The target was a nuclear transport factor 2 family protein from Actinomycetes.

Target sequence: MSTPATVLTPSTESASEALRSLYTALAAGDVAGVTARLHPDVVVVEPHELPYGGIHQGRDAFLHNVLGVMMSHAAVTLETFELYEGADGATGVLHGTLTAHTSGEQLPLHMVEVHRITDGRSTRMEIYLENPAALAAFYRRNPAPASA

Starting minibinder sequence: SKFITEEELKKLLKKLKKLKKKIKKKFKGKVSEEEEKKIDELFEAEYKAAKEEGLTGMTKEEVVDLFFDLLIDQGPVNFDLFYSIFFGFKDALR

The predicted pose of the binder on its target:
């Protein structure tokens, strides 16, 4: 293998490189890639205005009760992300678009995610939205189709 | 908190067959041959688990967790397909 990017181990990888891998997997819709970059005990903090607001403990809770709820309302397209290395992790500045399943209404999604990263996996994720009230209203206008 | 009954298990088995048909219809022509194979294998694993692993000793929440684990391990990598299956499964348990 002449491609070096696939050989990095968690001990030599920067926090920004780990977060890039997470976002690349998310943008590709790659569940296994996302799962690999989340610690099983990851803590996720979402703005209280959202239907999934508050603190979620565990990778399964994130996939089920945060990402799953968002996906029940809308398709998510991650368009760009920029990464900033921190002392204990990395910060991502993300731009994307939600497209409501029921109406086709689109909402720009602009957010910052502050990640604590240990051994190439996020152990804590704090989500900050540019406009959480707008996202909450978008979900209210566009309820999930059926209970699924 | 309450355990799944034998009657609920029988209903689940019927609903899993209906869910498979619904998913394959919804995503016909929209997924690769490899993803279609993964769908078939996942539903076979879920059906087998429902028949063979004694789910009547589990709560609905524990069954959801079991099938979520199967979906993570054996399911498709496409998020739309992944969550369509998972939401359908949760609905089947309701």
């Amino acid at each position: 293998m002449s491609t070096p990017a696939t050989v990095l181990t968690p001990s030599t990888e920067s926090a920004s490189e780990a977060l890039r891998s997470l976002y690349t997997a998310l943008a590709a819709g790659d569940v296994a890639g996302v799962t690999a970059r989340l610690h099983p005990d990851v803590v996720v903090v979402e703005p209280h205005e959202l239907p999934y607001g508050g603190i979620h403990q565990g990778r399964d809770a994130f996939l089920h009760n945060v990402l799953g709820v968002m996906m029940s309302h809308a398709a998510v397209t991650l368009e760009t992300f920029e990464l900033y290395e921190g002392a204990d992790g990395a910060t991502g500045v993300l731009h994307g678009t939600l497209t409501a399943h029921t109406s086709g209404e689109q909402l720009p999604l602009h957010m910052v995610e502050v990640h604590r990263i240990t051994d190439g996996r996020s152990t804590r994720m704090e989500i900050y939205l540019e406009n959480p009230a707008a996202l909450a209203a978008f979900y209210r206008r566009n309820p999930a189709p059926a209970s699924a | 908190s309450k355990f799944i009954t034998e009657e609920e298990l029988k209903k689940l088995l019927k609903k899993l067959k209906k869910l498979k048909k619904k998913i394959k219809k919804k995503f016909k022509g929209k997924v690769s041959e490899e993803e279609e194979k993964k769908i078939d294998e996942l539903f076979e694993a879920e059906y087998k688990a429902a028949k063979e692993e004694g789910l009547t000793g589990m709560t609905k929440e524990e069954v959801v967790d079991l099938f979520f684990d199967l979906l993570i391990d054996q399911g498709p990598v496409n998020f739309d397909l992944f969550y369509s299956i998972f939401f359908g499964f949760k609905d089947a348990l309701r």

All structures were computed, and every statement about binding is a prediction from those models, not a measurement.

The first step made R94A in the starting design, which served as the initial reference. Binder R94, the last residue of the chain, only grazed target S147. The substitution was expected to leave binding as it was, and it was not kept. A94 made no persistent contact, and the hydrogen bond from binder D91 to target S147 also disappeared, suggesting that neither interaction contributed much.

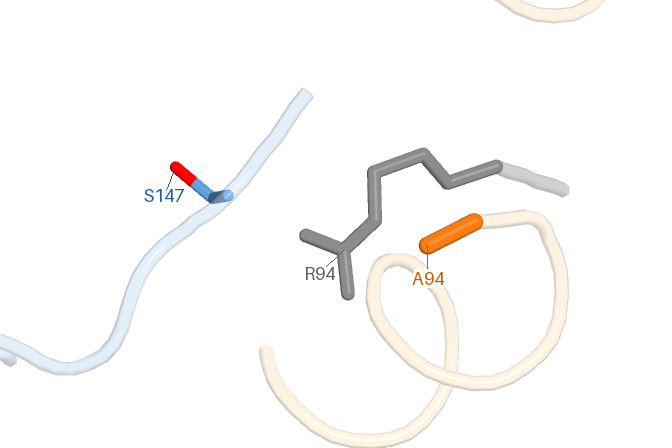
R94A beside target S147, with the old side chain in gray, the new one in orange and target residues in blue. These views use one predicted model apiece and draw its polar contacts as dashes; the discussion ignores those that don't recur across predictions.

The next step combined F79K+F82Y+Y83M in binder helix 4. F79 lay against target L26, G29, V31, V34, L67 and M71, and F82 against V31. Y83 contacted target L63, L67, G68 and M71 and hydrogen-bonded to the L63 backbone. The predicted effect was weaker binding, so the reference was retained. The variant could not be placed reliably on the target. A charged lysine would suit this hydrophobic patch poorly, but the loss could not be assigned to any one substitution.

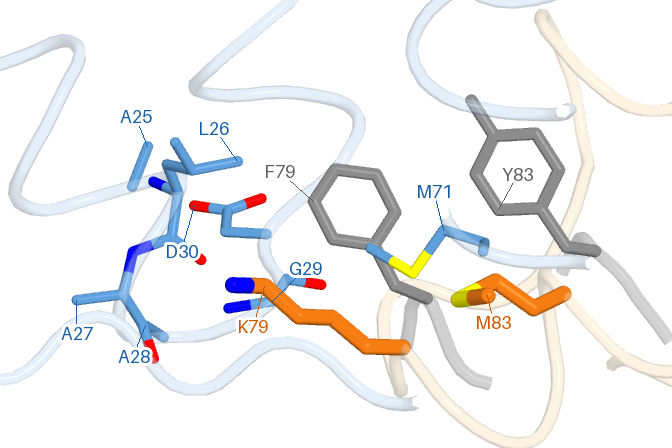
F79K and Y83M, overlaid on the reference pose, with target A25 through D30 and M71.

Y83M was then tested alone, replacing the tyrosine that bonded to the target L63 backbone and covered L67, G68 and M71. The resulting binder was predicted to bind less avidly than the reference and was set aside. No dependable pose emerged. Methionine is hydrophobic but has neither a flat ring nor a hydroxyl, so the site probably relied on one or both of those features.

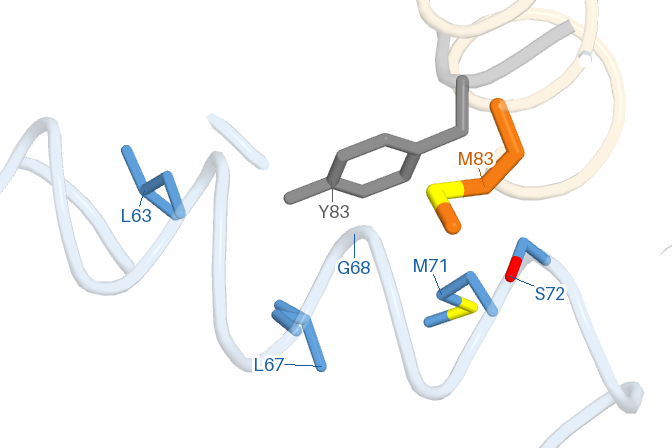
Y83M, overlaid on the reference pose, with target L63, L67, G68, M71 and S72.

One turn further along binder helix 4, F87V replaced a ring that rested on target G68 and S72. It was expected to weaken binding and was not carried forward. The modelled complex was too uncertain to define new contacts. Valine is short, branches close to the backbone and cannot form side-chain hydrogen bonds, so it may have surrendered the ring's packing without offering anything in return.

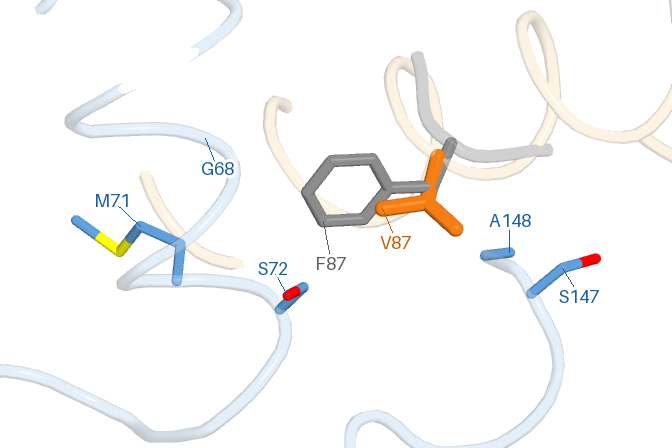
F87V, overlaid on the reference pose, with target G68, M71, S72, S147 and A148.

F82N changed a helix 4 residue whose partner on the target was V31. Its predicted effect was that binding became weaker, and the reference stood. The variant had no well-defined position on the target. A small polar amide is a poor partner for valine, and removing the ring plausibly left part of that hydrophobic surface uncovered.

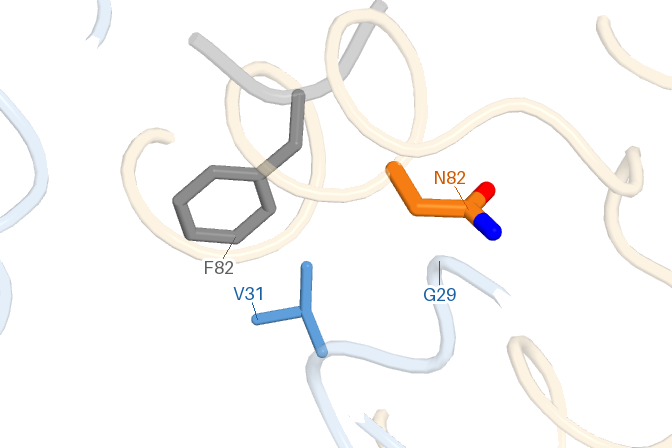
F82N with target G29 and V31.

V64A+F68A+F79R spanned binder helices 3 and 4. V64 made marginal contact with target H64, F68 lay on target D60 and L63, and F79 occupied the patch around target L26, V31 and M71. This binder was predicted to hold the target less avidly than the reference and was discarded. Its pose was unreliable. The alanines removed nonpolar surface and the arginine brought charge to a hydrophobic site, and either kind of change could have been responsible.

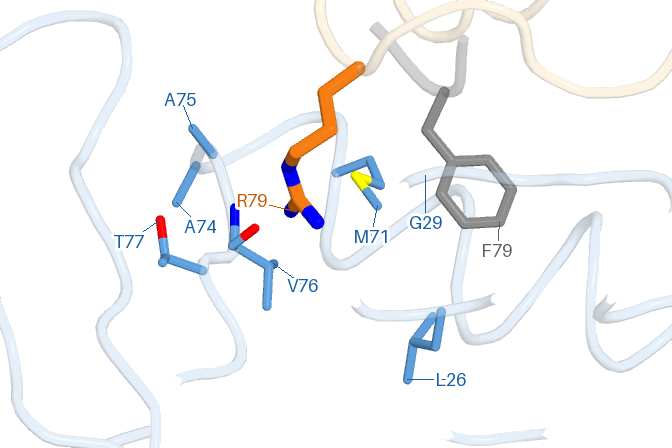
F79R, overlaid on the reference pose, with target L26, G29, M71 and A74 through T77.

K90R altered a helix 4 lysine that both leaned on target H64 and hydrogen-bonded to it. The substitution was expected to leave binding essentially unchanged, and lysine was kept. R90 lost the H64 interactions and only brushed target S72, which suggested that those interactions were dispensable.

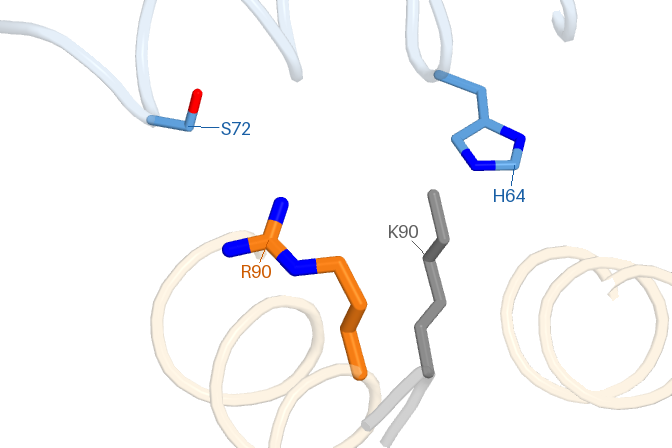
K90R with target H64 and S72.

F79W enlarged the binder ring that sat among target L26, G29, V31, V34, L67 and M71, at a position whose backbone bonded to that of G29. The predicted effect was that binding became neither stronger nor weaker, so the reference was unchanged. W79 kept the same packing partners and hydrogen-bonded to the L26 backbone. However, the G29 bond was lost, as was the backbone bond between binder V77 and target V31. The patch appeared to accommodate a larger ring, with gains and losses roughly cancelling.

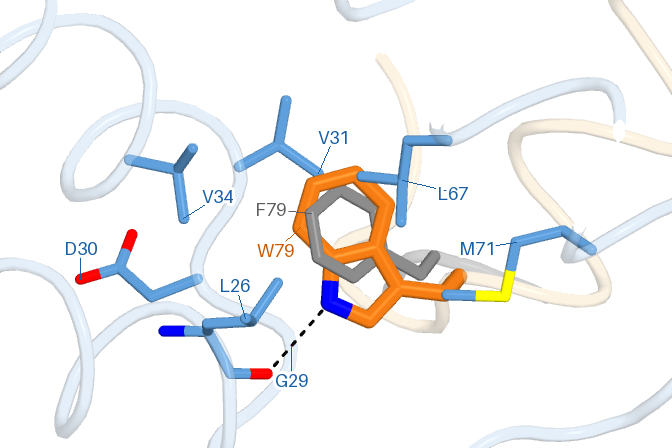
F79W with target L26, G29, D30, V31, V34, L67 and M71.

D91Y, near the end of binder helix 4, replaced an aspartate that hydrogen-bonded to target S147. The variant was predicted to bind about as avidly as the reference and was not adopted. Y91 rested against target A148 instead. Both partners belonged to the target's terminal loop, where flexibility may have limited the value of either contact.

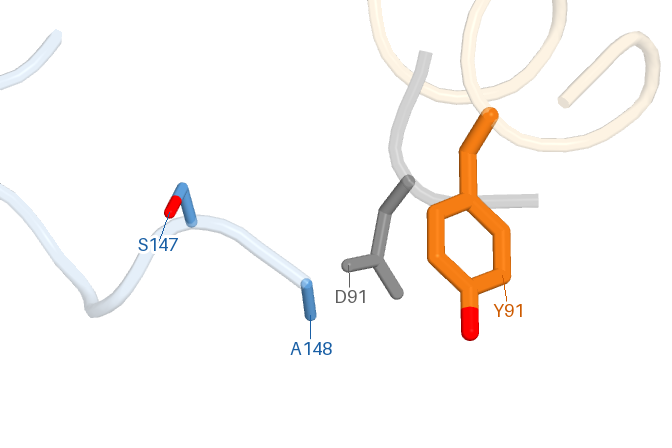
D91Y with target S147 and A148.

E7K reversed a charge in binder helix 1, at a position with no lasting target contact. It was expected to leave binding as it was and was not retained. K7 did not engage the target either, consistent with a position too remote for its charge to matter.

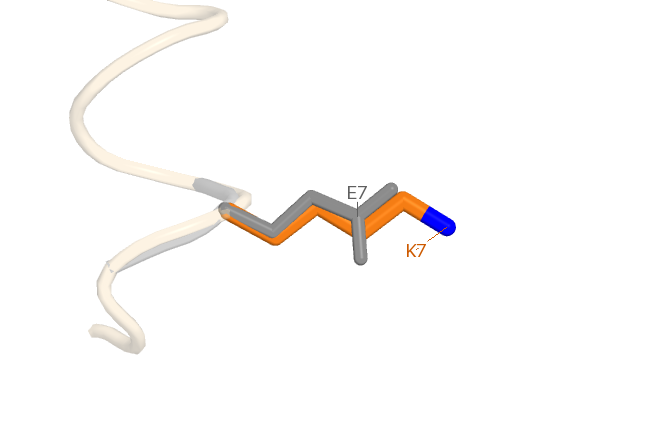
E7K, with the earlier binder overlaid on the new pose and no target residue near enough to be drawn.

F79M exchanged the ring lying on target L26, G29, V31, V34, L67 and M71 for a flexible hydrophobic chain. The predicted effect was stronger binding, and this design became the reference. M79 preserved the backbone bond to target G29 and contacted G29, V31, L67 and M71, but no longer L26 or V34. The contacts alone did not explain the gain. Methionine may have adapted to the patch more easily than the rigid rings of phenylalanine or tryptophan.

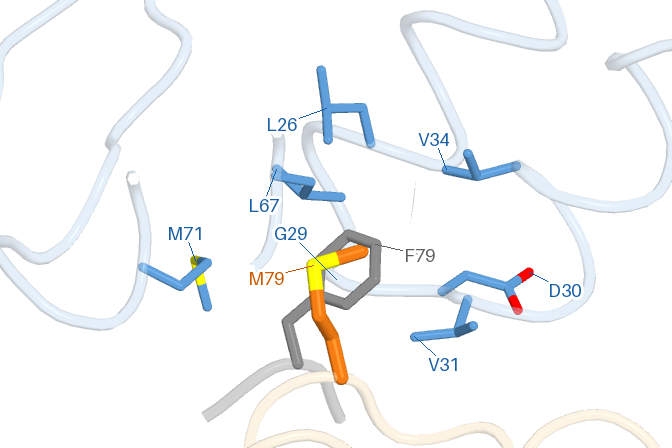
F79M with target L26, G29, D30, V31, V34, L67 and M71.

F87N was made in the M79 design, where binder F87 touched target G68, M71 and S72. The new binder was predicted to bind more avidly than the reference and replaced it. N87 hydrogen-bonded to the backbone of target G68. Glycine leaves its backbone accessible, and an amide could use that opening where valine could not, which may explain their opposite outcomes.

Contacts also shifted elsewhere. Binder I72 settled against target V31 and A32, binder F68 left target D60, and binder V77 lost its backbone bond to V31. Binder D65 replaced D69 as the negative charge close to target D60. Some of the gain may have come from this rearrangement.

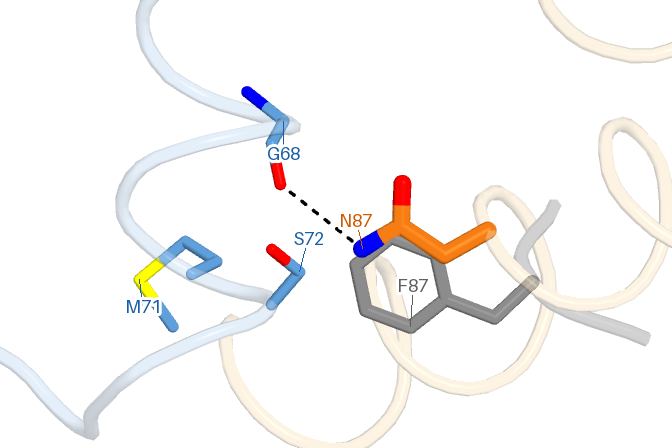
F87N with target G68, M71 and S72.

The following step added L42I+D65H+I72Y. L42, in binder helix 2, had no regular target contact. In helix 3, D65 sat near the like charge of target D60, and I72 lay on target V31 and A32. The combination was expected to improve binding and became the reference. H65 hydrogen-bonded to D60 and packed against target D60 and H64. Y72 kept the isoleucine's partners and also reached target T35, while binder Y83 lost a contact with V31. I42 remained outside the interface. Relief of charge repulsion and broader packing were both plausible causes, although no substitution was tested separately.

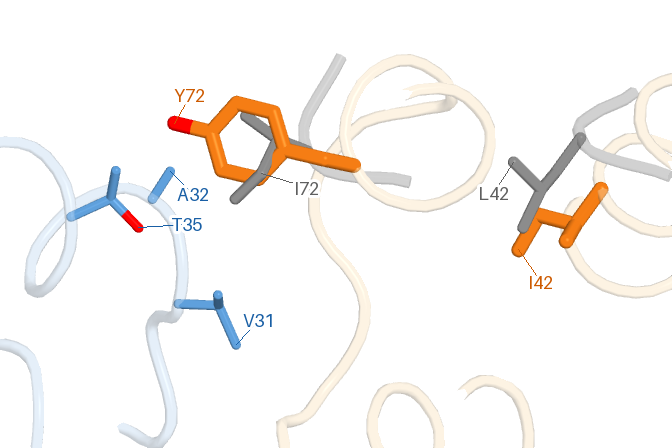
I72Y and L42I, shown with target V31, A32 and T35.

D80F put an aromatic ring in binder helix 4, where the aspartate had only skimmed target M71 and A75. The predicted effect was that binding became far weaker, and D80 was retained. No trustworthy pose was obtained, so contacts could not account for the size of the loss. The ring may have crowded the edge of the interface, or the aspartate may have stabilized the beginning of the helix, as acidic residues often do.

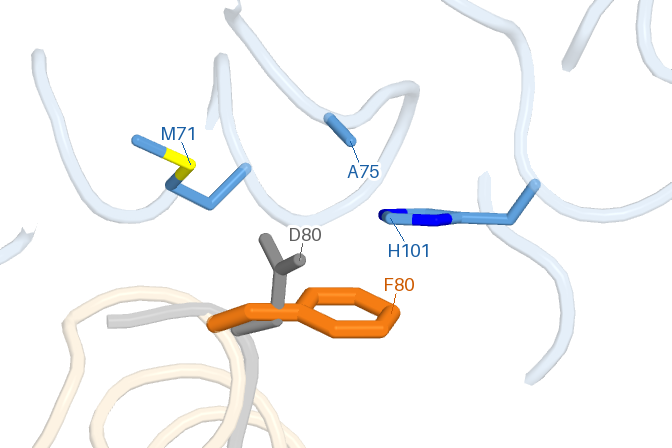
D80F with target M71, A75 and H101.

P76G changed the binder loop between helices 3 and 4, at a proline with no sustained target contact. This binder was predicted to bind more avidly than the reference and was kept. G76 made no stable contact itself, but nearby binder N78 gained a hydrogen bond to the backbone of target A28. Proline restricts the backbone whereas glycine frees it, so the loop probably became able to bring N78 into position.

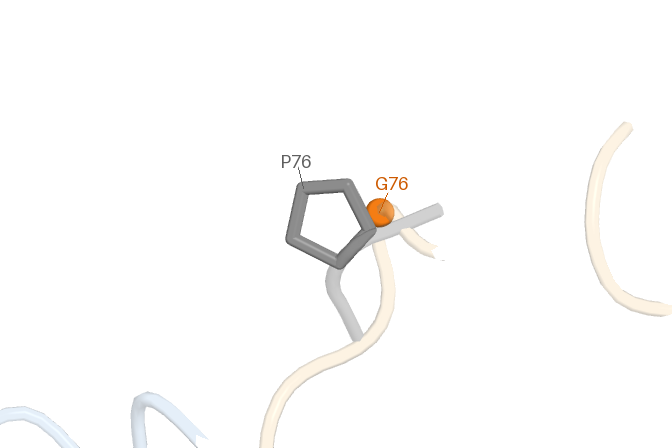
P76G, with no target residue near enough to be drawn.

The best design overall carried L42I+D65H+I72Y+P76G+F79M+F87N. It was predicted to bind far better than the starting design, and its interface was modelled with confidence.

Final sequence: SKFITEEELKKLLKKLKKLKKKIKKKFKGKVSEEEEKKIDEIFEAEYKAAKEEGLTGMTKEEVVHLFFDLLYDQGGVNMDLFYSIFNGFKDALR

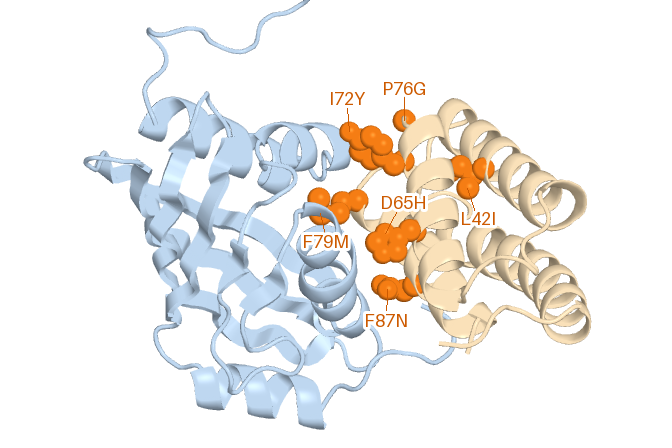
The whole final complex, with the target in pale blue, the binder in pale orange and side chains that differ from the start as orange spheres.

The predictions favored a binder whose helices 3 and 4 covered the target's hydrophobic surface around L26, V31, L63, L67 and M71. Binder position 79 did best with methionine and tolerated phenylalanine or tryptophan, while 82 favored phenylalanine and 83 tyrosine. Binder F68 and F86 added packing at target H64, though neither was varied alone. Around this core, the favored design hydrogen-bonded to the target backbone, from N78 to A28, M79 to G29, Y83 to L63 and N87 to G68, with a flexible glycine at binder position 76. Binder H65, facing acidic target D60, and Y72, over target V31, A32 and T35, were favored as part of a combined change.

The predictions argued against methionine at binder position 83, asparagine at 82, valine at 87 and especially phenylalanine at 80. Positive charge at 79 and negative charge near target D60 also looked unfavorable, but only on the evidence of combined substitutions. The changes tried at binder positions 7, 90, 91 and 94 made little predicted difference.